A nanobody against an Hpt domain-containing protein, one round of mutations at a time

The target is an Hpt domain-containing protein from Candidatus Thiosymbion oneisti, and the binder is a nanobody.

Target sequence: MEEKRVNTESIATDLPAWDEAAALEIAGDNLDLARELVQMLVRGLPQDLSDLRRCFQASDWPLLTATAHRMRGATSYCGVPALDAHLKALEDSAKAGDRERVDAELAQVVREAERLTRTMTPTE

Starting nanobody sequence: EVQLVESGGGLVQTGDSLRLSCAASGSSLEILIMAWFRQAPGKQRELVARVSNSGNINYADFAKVRFTISRDTAKQTVYLQMSSLRPEDTAVYYCAVLADFREYWGQGTQVTVSS

The structures and binding effects described here are all computed, not measured, and only experiments could confirm them. Residues are numbered straight along each chain as shown, not by an antibody numbering scheme.

Round one: what happens when the starting nanobody takes R50F + N56Q in CDR2 and F101I in CDR3?

Prediction: the trio is predicted to diminish binding, so the starting design remains the best design so far. In that design, R50 uses its side chain to hydrogen-bond the backbone of the target's A27 and also rests on L33, N56 sits against D32, and F101 fills a patch made by M40, L41, A74, Y77 and C78. The variant's model is too uncertain to show what replaces these contacts. One plausible inference is that isoleucine, smaller than phenylalanine and not aromatic, covers that patch less well, but the three mutations can't be separated.

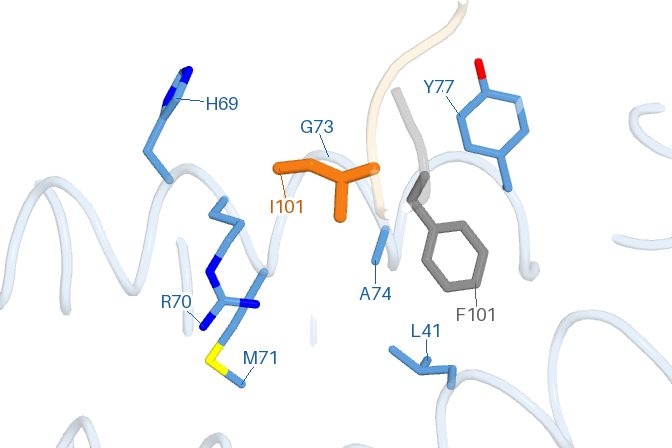
The binder's F101I, with the old side chain in gray, the new one in orange and the target's L41, H69, R70, M71, G73, A74 and Y77 in blue, the variant laid onto the earlier design's pose. These views use one predicted model apiece and draw its polar contacts as dashes; some don't hold up in repeat predictions, and the text doesn't count them.

Round two: how does the same starting design respond to I33S in CDR1 together with N56Q + N58L in CDR2?

Prediction: this combination is also predicted to diminish binding, and the best design so far is unchanged. Before the change, I33 makes only light contact with the target's L33 and L37, N56 lies against D32, and N58 skims A27, G28 and N30. No trustworthy placement emerges for the new side chains. I33S swaps a greasy side chain for a small polar one near two leucines, which may contribute, though nothing here isolates it.

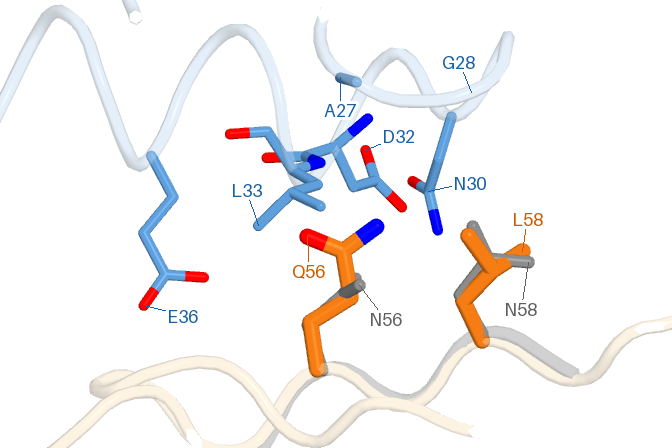
The binder's N56Q and N58L beside the target's A27, G28, N30, D32, L33 and E36, the variant laid onto the earlier design's pose.

Round three: can position 32 in CDR1 accept a long, charged side chain, through L32R alone?

Prediction: L32R is predicted to diminish binding, so leucine stays. L32 rests against the target's M40, one greasy side chain on another. The model can't settle where the arginine goes. The likely reason for the loss is that a positive charge is a poor partner for methionine, and the target's own positively charged R43 is also part of this surface.

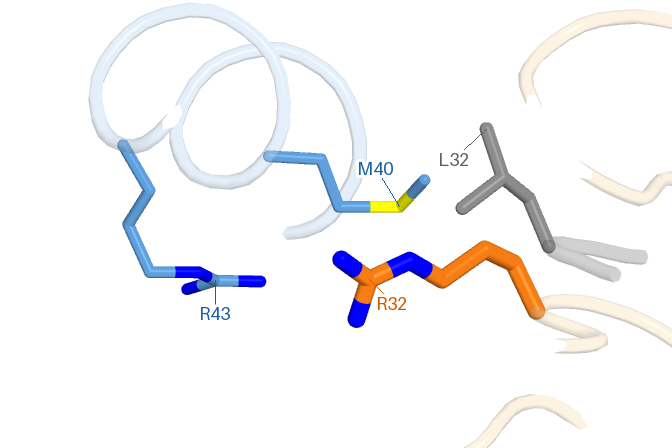
The binder's L32R near the target's M40 and R43.

Round four: what does reversing the charge at position 103 in CDR3 do, with E103R?

Prediction: E103R is predicted to diminish binding, and the starting design is still the one to beat. E103 hydrogen-bonds to the target's Y77 and lies against it. With arginine, the modelled interface is no longer reliable enough to read, so the contacts don't say whether the loss comes from Y77 or from something wider.

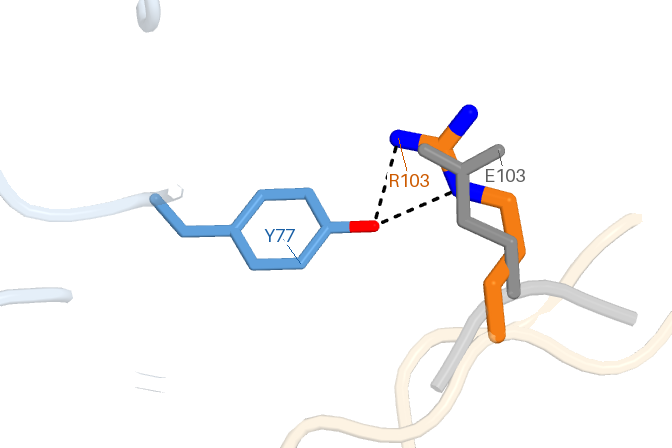
The binder's E103R beside the target's Y77.

Round five: what if N56 in CDR2 is trimmed to a smaller polar residue, N56S?

Prediction: N56S is predicted to boost binding, and it becomes the best design so far. The asparagine's contact with the target's D32 gives way to a hydrogen bond from S56 to N30. Nearby, N58 also gains a hydrogen bond to N30, E30 now touches M40, and I33 settles on L33. A fair inference is that the shorter side chain stays polar enough to bond with the target while letting its neighbors sit closer.

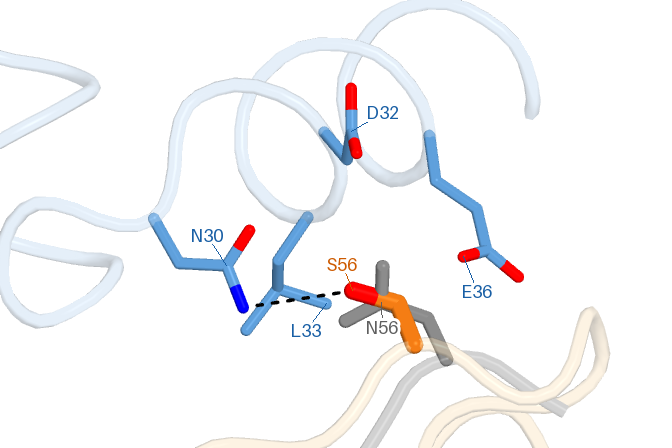
The binder's N56S with the target's N30, D32, L33 and E36.

Round six: does L32R fare any differently now that the binder carries S56?

Prediction: L32R is predicted to diminish binding strongly, a larger drop than in the original background, and it is not kept. L32 still rests on the target's M40 beforehand, and the arginine again has no dependable position in the model. The same inference holds: charge doesn't suit a spot where the partner is a greasy methionine.

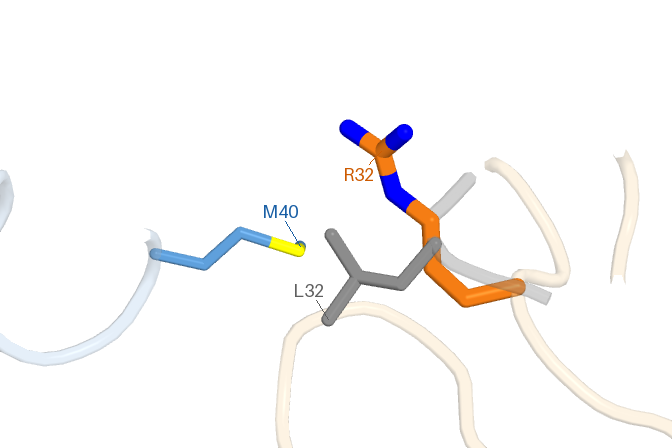
The binder's L32R, modelled in the S56 background, with the target's M40.

Round seven: what does a larger aromatic side chain do at position 101 in CDR3, with F101W?

Prediction: F101W is predicted to boost binding strongly, and it joins S56 in the best design so far. Both side chains touch the same target residues, L37, M40, L41, A74, Y77 and C78, so the list of partners doesn't explain the gain. Tryptophan's larger aromatic surface may simply cover this mostly greasy patch more fully.

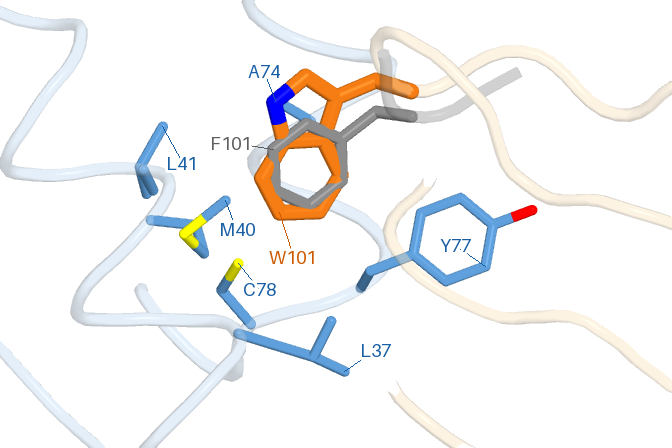
The binder's F101W among the target's L37, M40, L41, A74, Y77 and C78.

Round eight: can the small polar S54 in CDR2 become a greasy residue, S54L?

Prediction: S54L is predicted to diminish binding strongly, so serine stays. S54 bonds to the target's E36 twice over, once through its backbone and once through its side chain. L54 keeps neither bond and instead lies against E36 and M40. Around it, S56 and N58 lose their hydrogen bonds to N30, and E30 lets go of M40. The loss of so many hydrogen bonds at once is the likely cause.

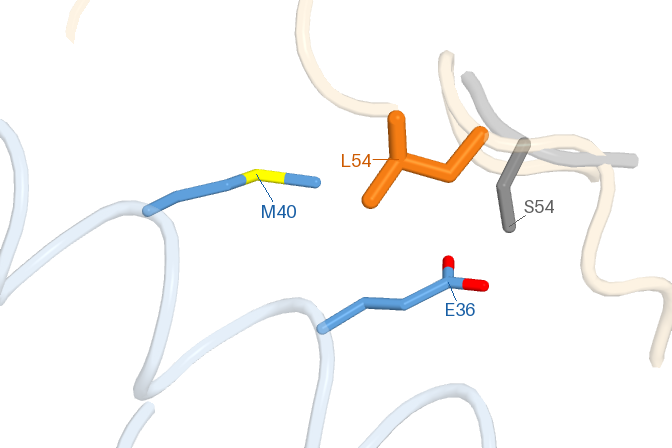
The binder's S54L with the target's E36 and M40.

Round nine: what comes of L32I in CDR1, S56N in CDR2 and W101F in CDR3, made together?

Prediction: the set is predicted to diminish binding, and the best design so far keeps L32, S56 and W101. I32 still rests on the target's M40. N56 trades the bond to N30 for contact with D32 and a hydrogen bond to E36, while F101 reaches the same residues as W101. The contacts look respectable, so they don't explain the drop. W101F does undo the swap that helped strongly in round seven, which makes it a reasonable suspect, not a proven one.

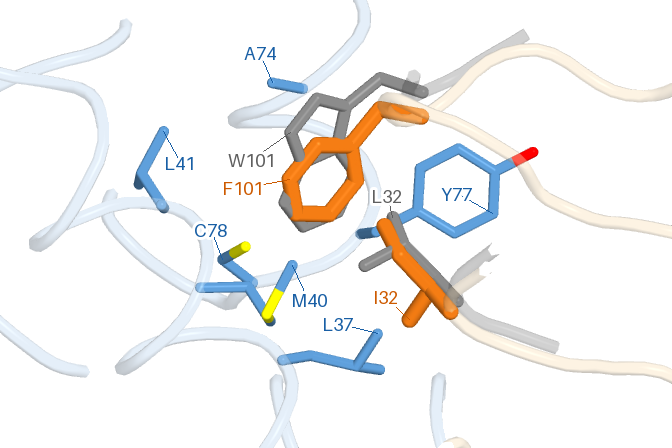
The binder's W101F and L32I with the target's L37, M40, L41, A74, Y77 and C78.

Round ten: how does the binder take I33P in CDR1 along with S56Y + N58L in CDR2?

Prediction: this trio is predicted to diminish binding strongly and is dropped. Beforehand, I33 lies on the target's L33, S56 bonds to N30, and N58 does the most: its side chain hydrogen-bonds to the backbone of G28 and to N30, and it also rests on N30. The variant's interface can't be modelled with confidence. Leucine's side chain can't form hydrogen bonds, so N58L probably gives up useful ones, but the share owed to each mutation is unknown.

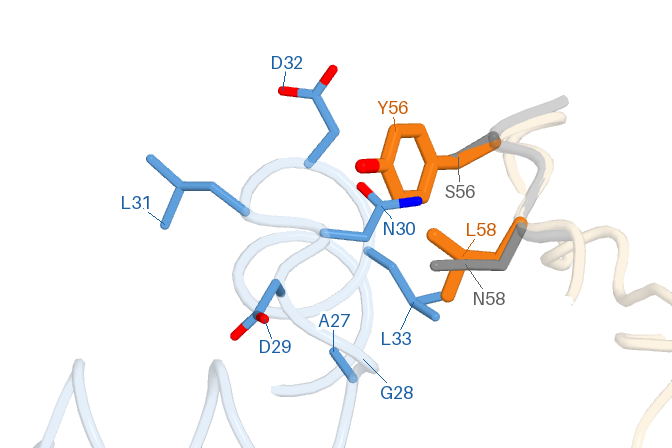
The binder's N58L and S56Y near the target's A27, G28, D29, N30, L31, D32 and L33, the variant laid onto the earlier design's pose.

Round eleven: with W101 in place, what does returning position 56 to asparagine do, as S56N alone?

Prediction: S56N is predicted to leave binding about the same, so S56 is retained. The serine's hydrogen bond to the target's N30 is exchanged for one from N56 to E36, plus contact with D32 and L33. Both are polar side chains that find a hydrogen-bonding partner, which may be why the swap comes out even.

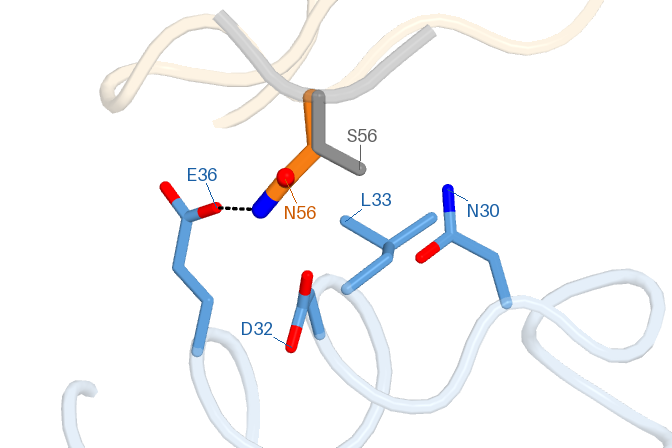
The binder's S56N with the target's N30, D32, L33 and E36.

Round twelve: what happens when N53 in CDR2 turns greasy, with N53L?

Prediction: N53L is predicted to make little difference to binding, and the best design so far is not replaced. The backbone of N53 hydrogen-bonds to the target's E36. In the variant, L53 only brushes E36, and E30 loses its contact with M40. Since binding hardly moves, these contacts probably contribute little on their own, or something unseen makes up for them.

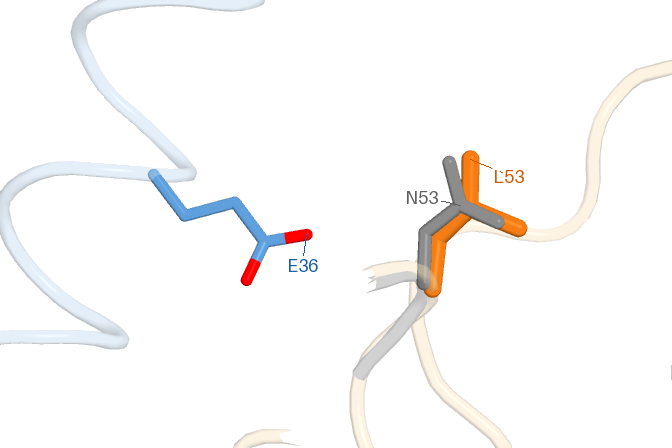
The binder's N53L beside the target's E36.

Round thirteen: what do I33V in CDR1 and S54D + S56T in CDR2 do as a set?

Prediction: together they are predicted to diminish binding strongly, and none is kept. The starting contacts are I33 on the target's L33, S54 bonded to E36 through both backbone and side chain, and S56 bonded to N30. No firm picture of the new interface is available. S54D puts a negative charge where the partner, E36, is also negative, so repulsion is a likely contributor, though the set doesn't isolate it.

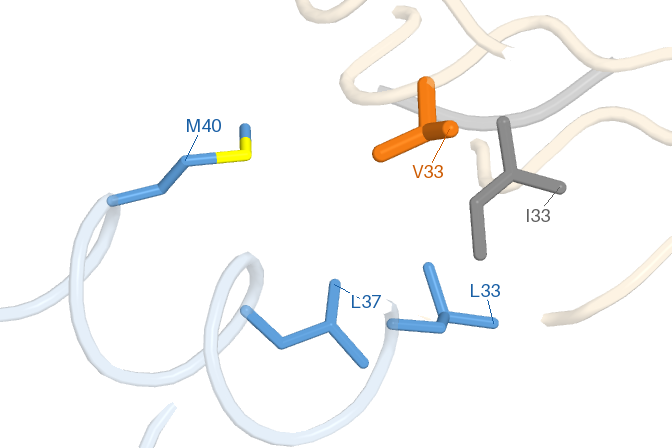
The binder's I33V near the target's L33, L37 and M40.

Round fourteen: what if three CDR2 positions change at once, N53L + S54L + S56N?

Prediction: the combination is predicted to boost binding, and all three mutations are carried forward in the best design so far. L53 and L54 each keep a backbone hydrogen bond to the target's E36, and L54 also lies against that residue. N56 bonds to E36 and touches D32 and L33, and the backbone of I57 gains a bond to N30. The cost is the side-chain bond from S54 and E30's contact with M40. Earlier, N53L and S56N each changed little alone, and S54L alone hurt badly. The benefit therefore seems to belong to the combination, perhaps because the backbone bonds survive here.

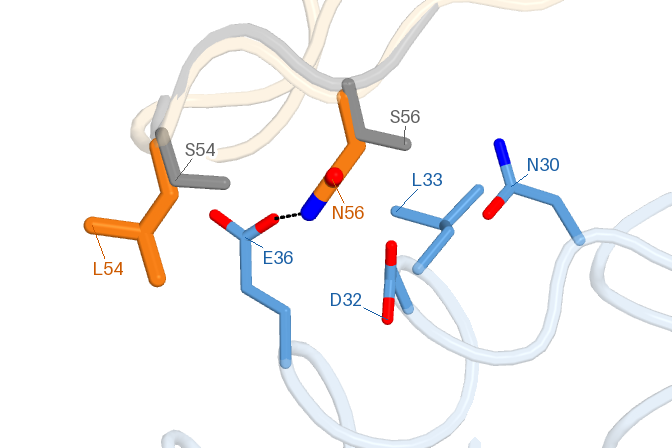
The binder's S56N and S54L with the target's N30, D32, L33 and E36.

Round fifteen: does the binder need the negative charge at position 30 in CDR1, or will E30I do?

Prediction: E30I is predicted to leave binding nearly unchanged, so E30 stays by default. The glutamate forms a salt bridge with the target's R43, while I30 merely brushes M40. Losing a salt bridge for so little change suggests that it adds little overall, possibly because charged groups must give up water to pair.

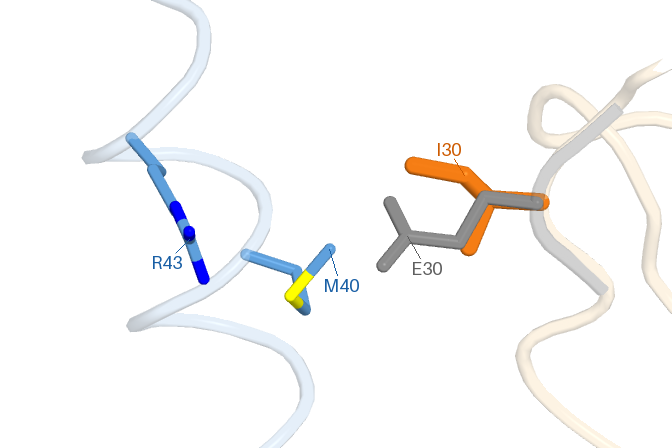
The binder's E30I near the target's M40 and R43.

Round sixteen: can L32 in CDR1 shrink to a more polar residue, L32T?

Prediction: L32T is predicted to diminish binding, and leucine holds its place. L32 sits firmly on the target's M40, whereas T32 makes only slight contact with M40 and L37. Threonine is smaller and less greasy, so it probably offers these residues too little surface.

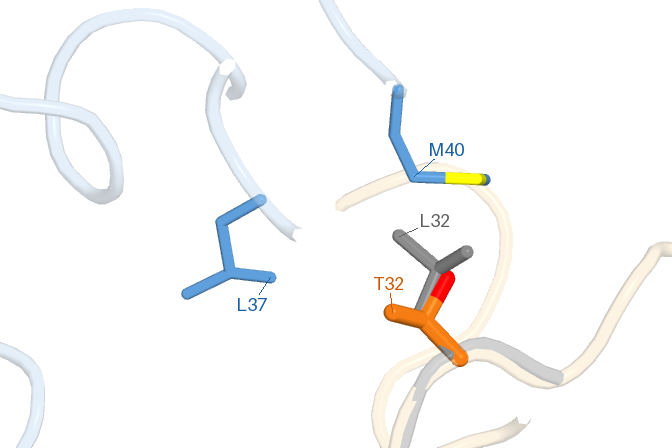
The binder's L32T with the target's L37 and M40.

Round seventeen: what is the joint effect of S28D + E30I in CDR1 and E103K in CDR3?

Prediction: the trio is predicted to have hardly any effect on binding, and the best design so far stands. Position 28 has no lasting contact with the target before or after. E30I again gives up the salt bridge to R43 for a light touch on M40, and E103K gives up a hydrogen bond to Y77 for a similarly light one. The contacts don't explain why this is tolerated when E103R, in the starting design, was not. The backgrounds differ, and effects within the trio could cancel.

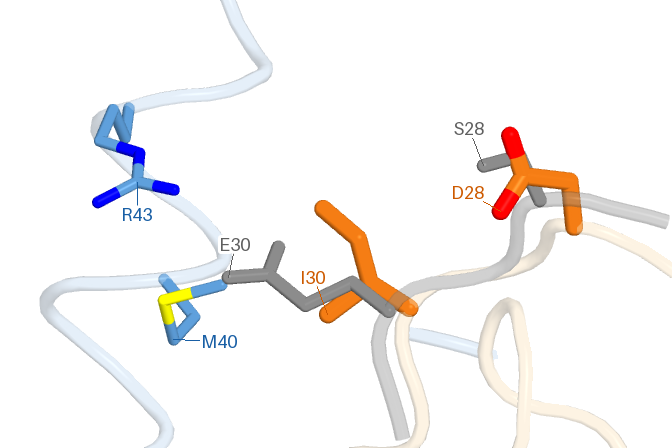
The binder's E30I and S28D near the target's M40 and R43.

Round eighteen: can N56 in CDR2 become a large aromatic residue, N56W?

Prediction: N56W is predicted to diminish binding, so asparagine remains. N56 touches the target's D32 and L33 and bonds to E36. W56 reaches D32, L33 and E36 but loses that hydrogen bond, and N58 loses its bonds to G28 and N30 along with its contact on N30. Tryptophan's bulk probably disturbs this polar stretch more than its extra surface helps.

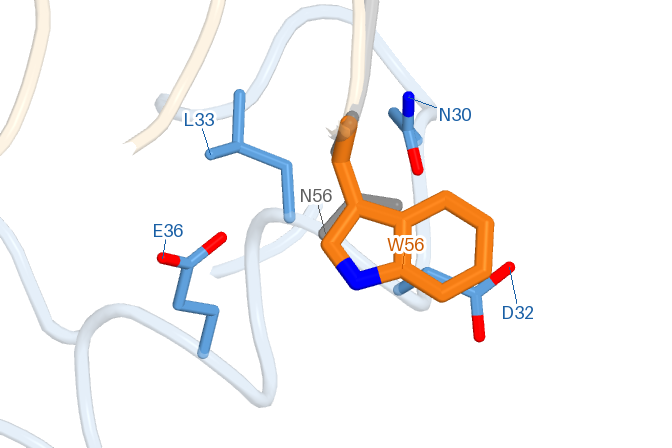
The binder's N56W with the target's N30, D32, L33 and E36.

The overall best is the round-fourteen design. It differs from the starting nanobody by N53L + S54L + F101W, with position 56 back to its original asparagine, and it is predicted to bind far better than the start.

Final nanobody sequence: EVQLVESGGGLVQTGDSLRLSCAASGSSLEILIMAWFRQAPGKQRELVARVSLLGNINYADFAKVRFTISRDTAKQTVYLQMSSLRPEDTAVYYCAVLADWREYWGQGTQVTVSS

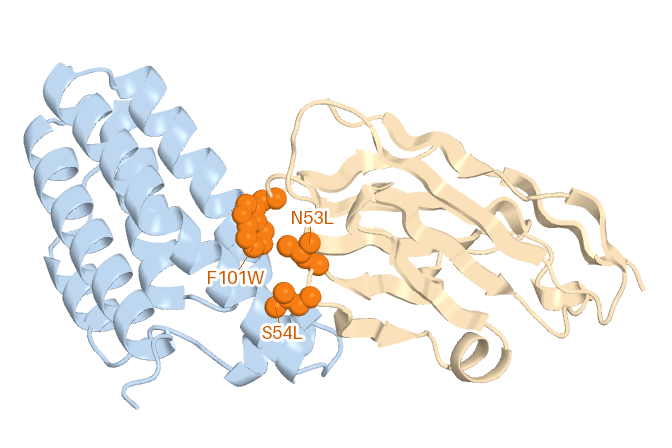
The whole final complex, with the target in pale blue, the binder in pale orange and the side chains that differ from the start as orange spheres.

What does this target want from a binder? At its greasy patch of L37, M40, L41, A74, Y77 and C78, the predictions favor a large aromatic side chain at binder position 101, with tryptophan clearly ahead of phenylalanine. Beside it, position 32 favors leucine against M40. Arginine and threonine both lose there, and isoleucine has been tried only within a losing set.

Around the target's G28, N30, D32 and E36, the predictions favor hydrogen bonds. Position 56 suits a small polar side chain, serine or asparagine, and tryptophan costs binding. N58 bonds to G28 and N30, and R50 bonds to A27. Both look worth keeping, though they have been changed only alongside other mutations. The same doubt applies to I33, whose replacements all came in losing sets.

Position 54 depends on its surroundings: leucine hurts alone but works with L53 and N56, where the backbone bonds to E36 remain. Aspartate there, facing a negative E36, is best avoided, although it too was tested only in a set. Position 30 appears tolerant, since losing its salt bridge to R43 changes little, and position 103 remains unsettled.

In short, the predictions favor broad aromatic cover on the greasy patch and compact polar contacts beside it. They warn against charge next to M40, bulk at position 56, and any change that breaks several hydrogen bonds at once.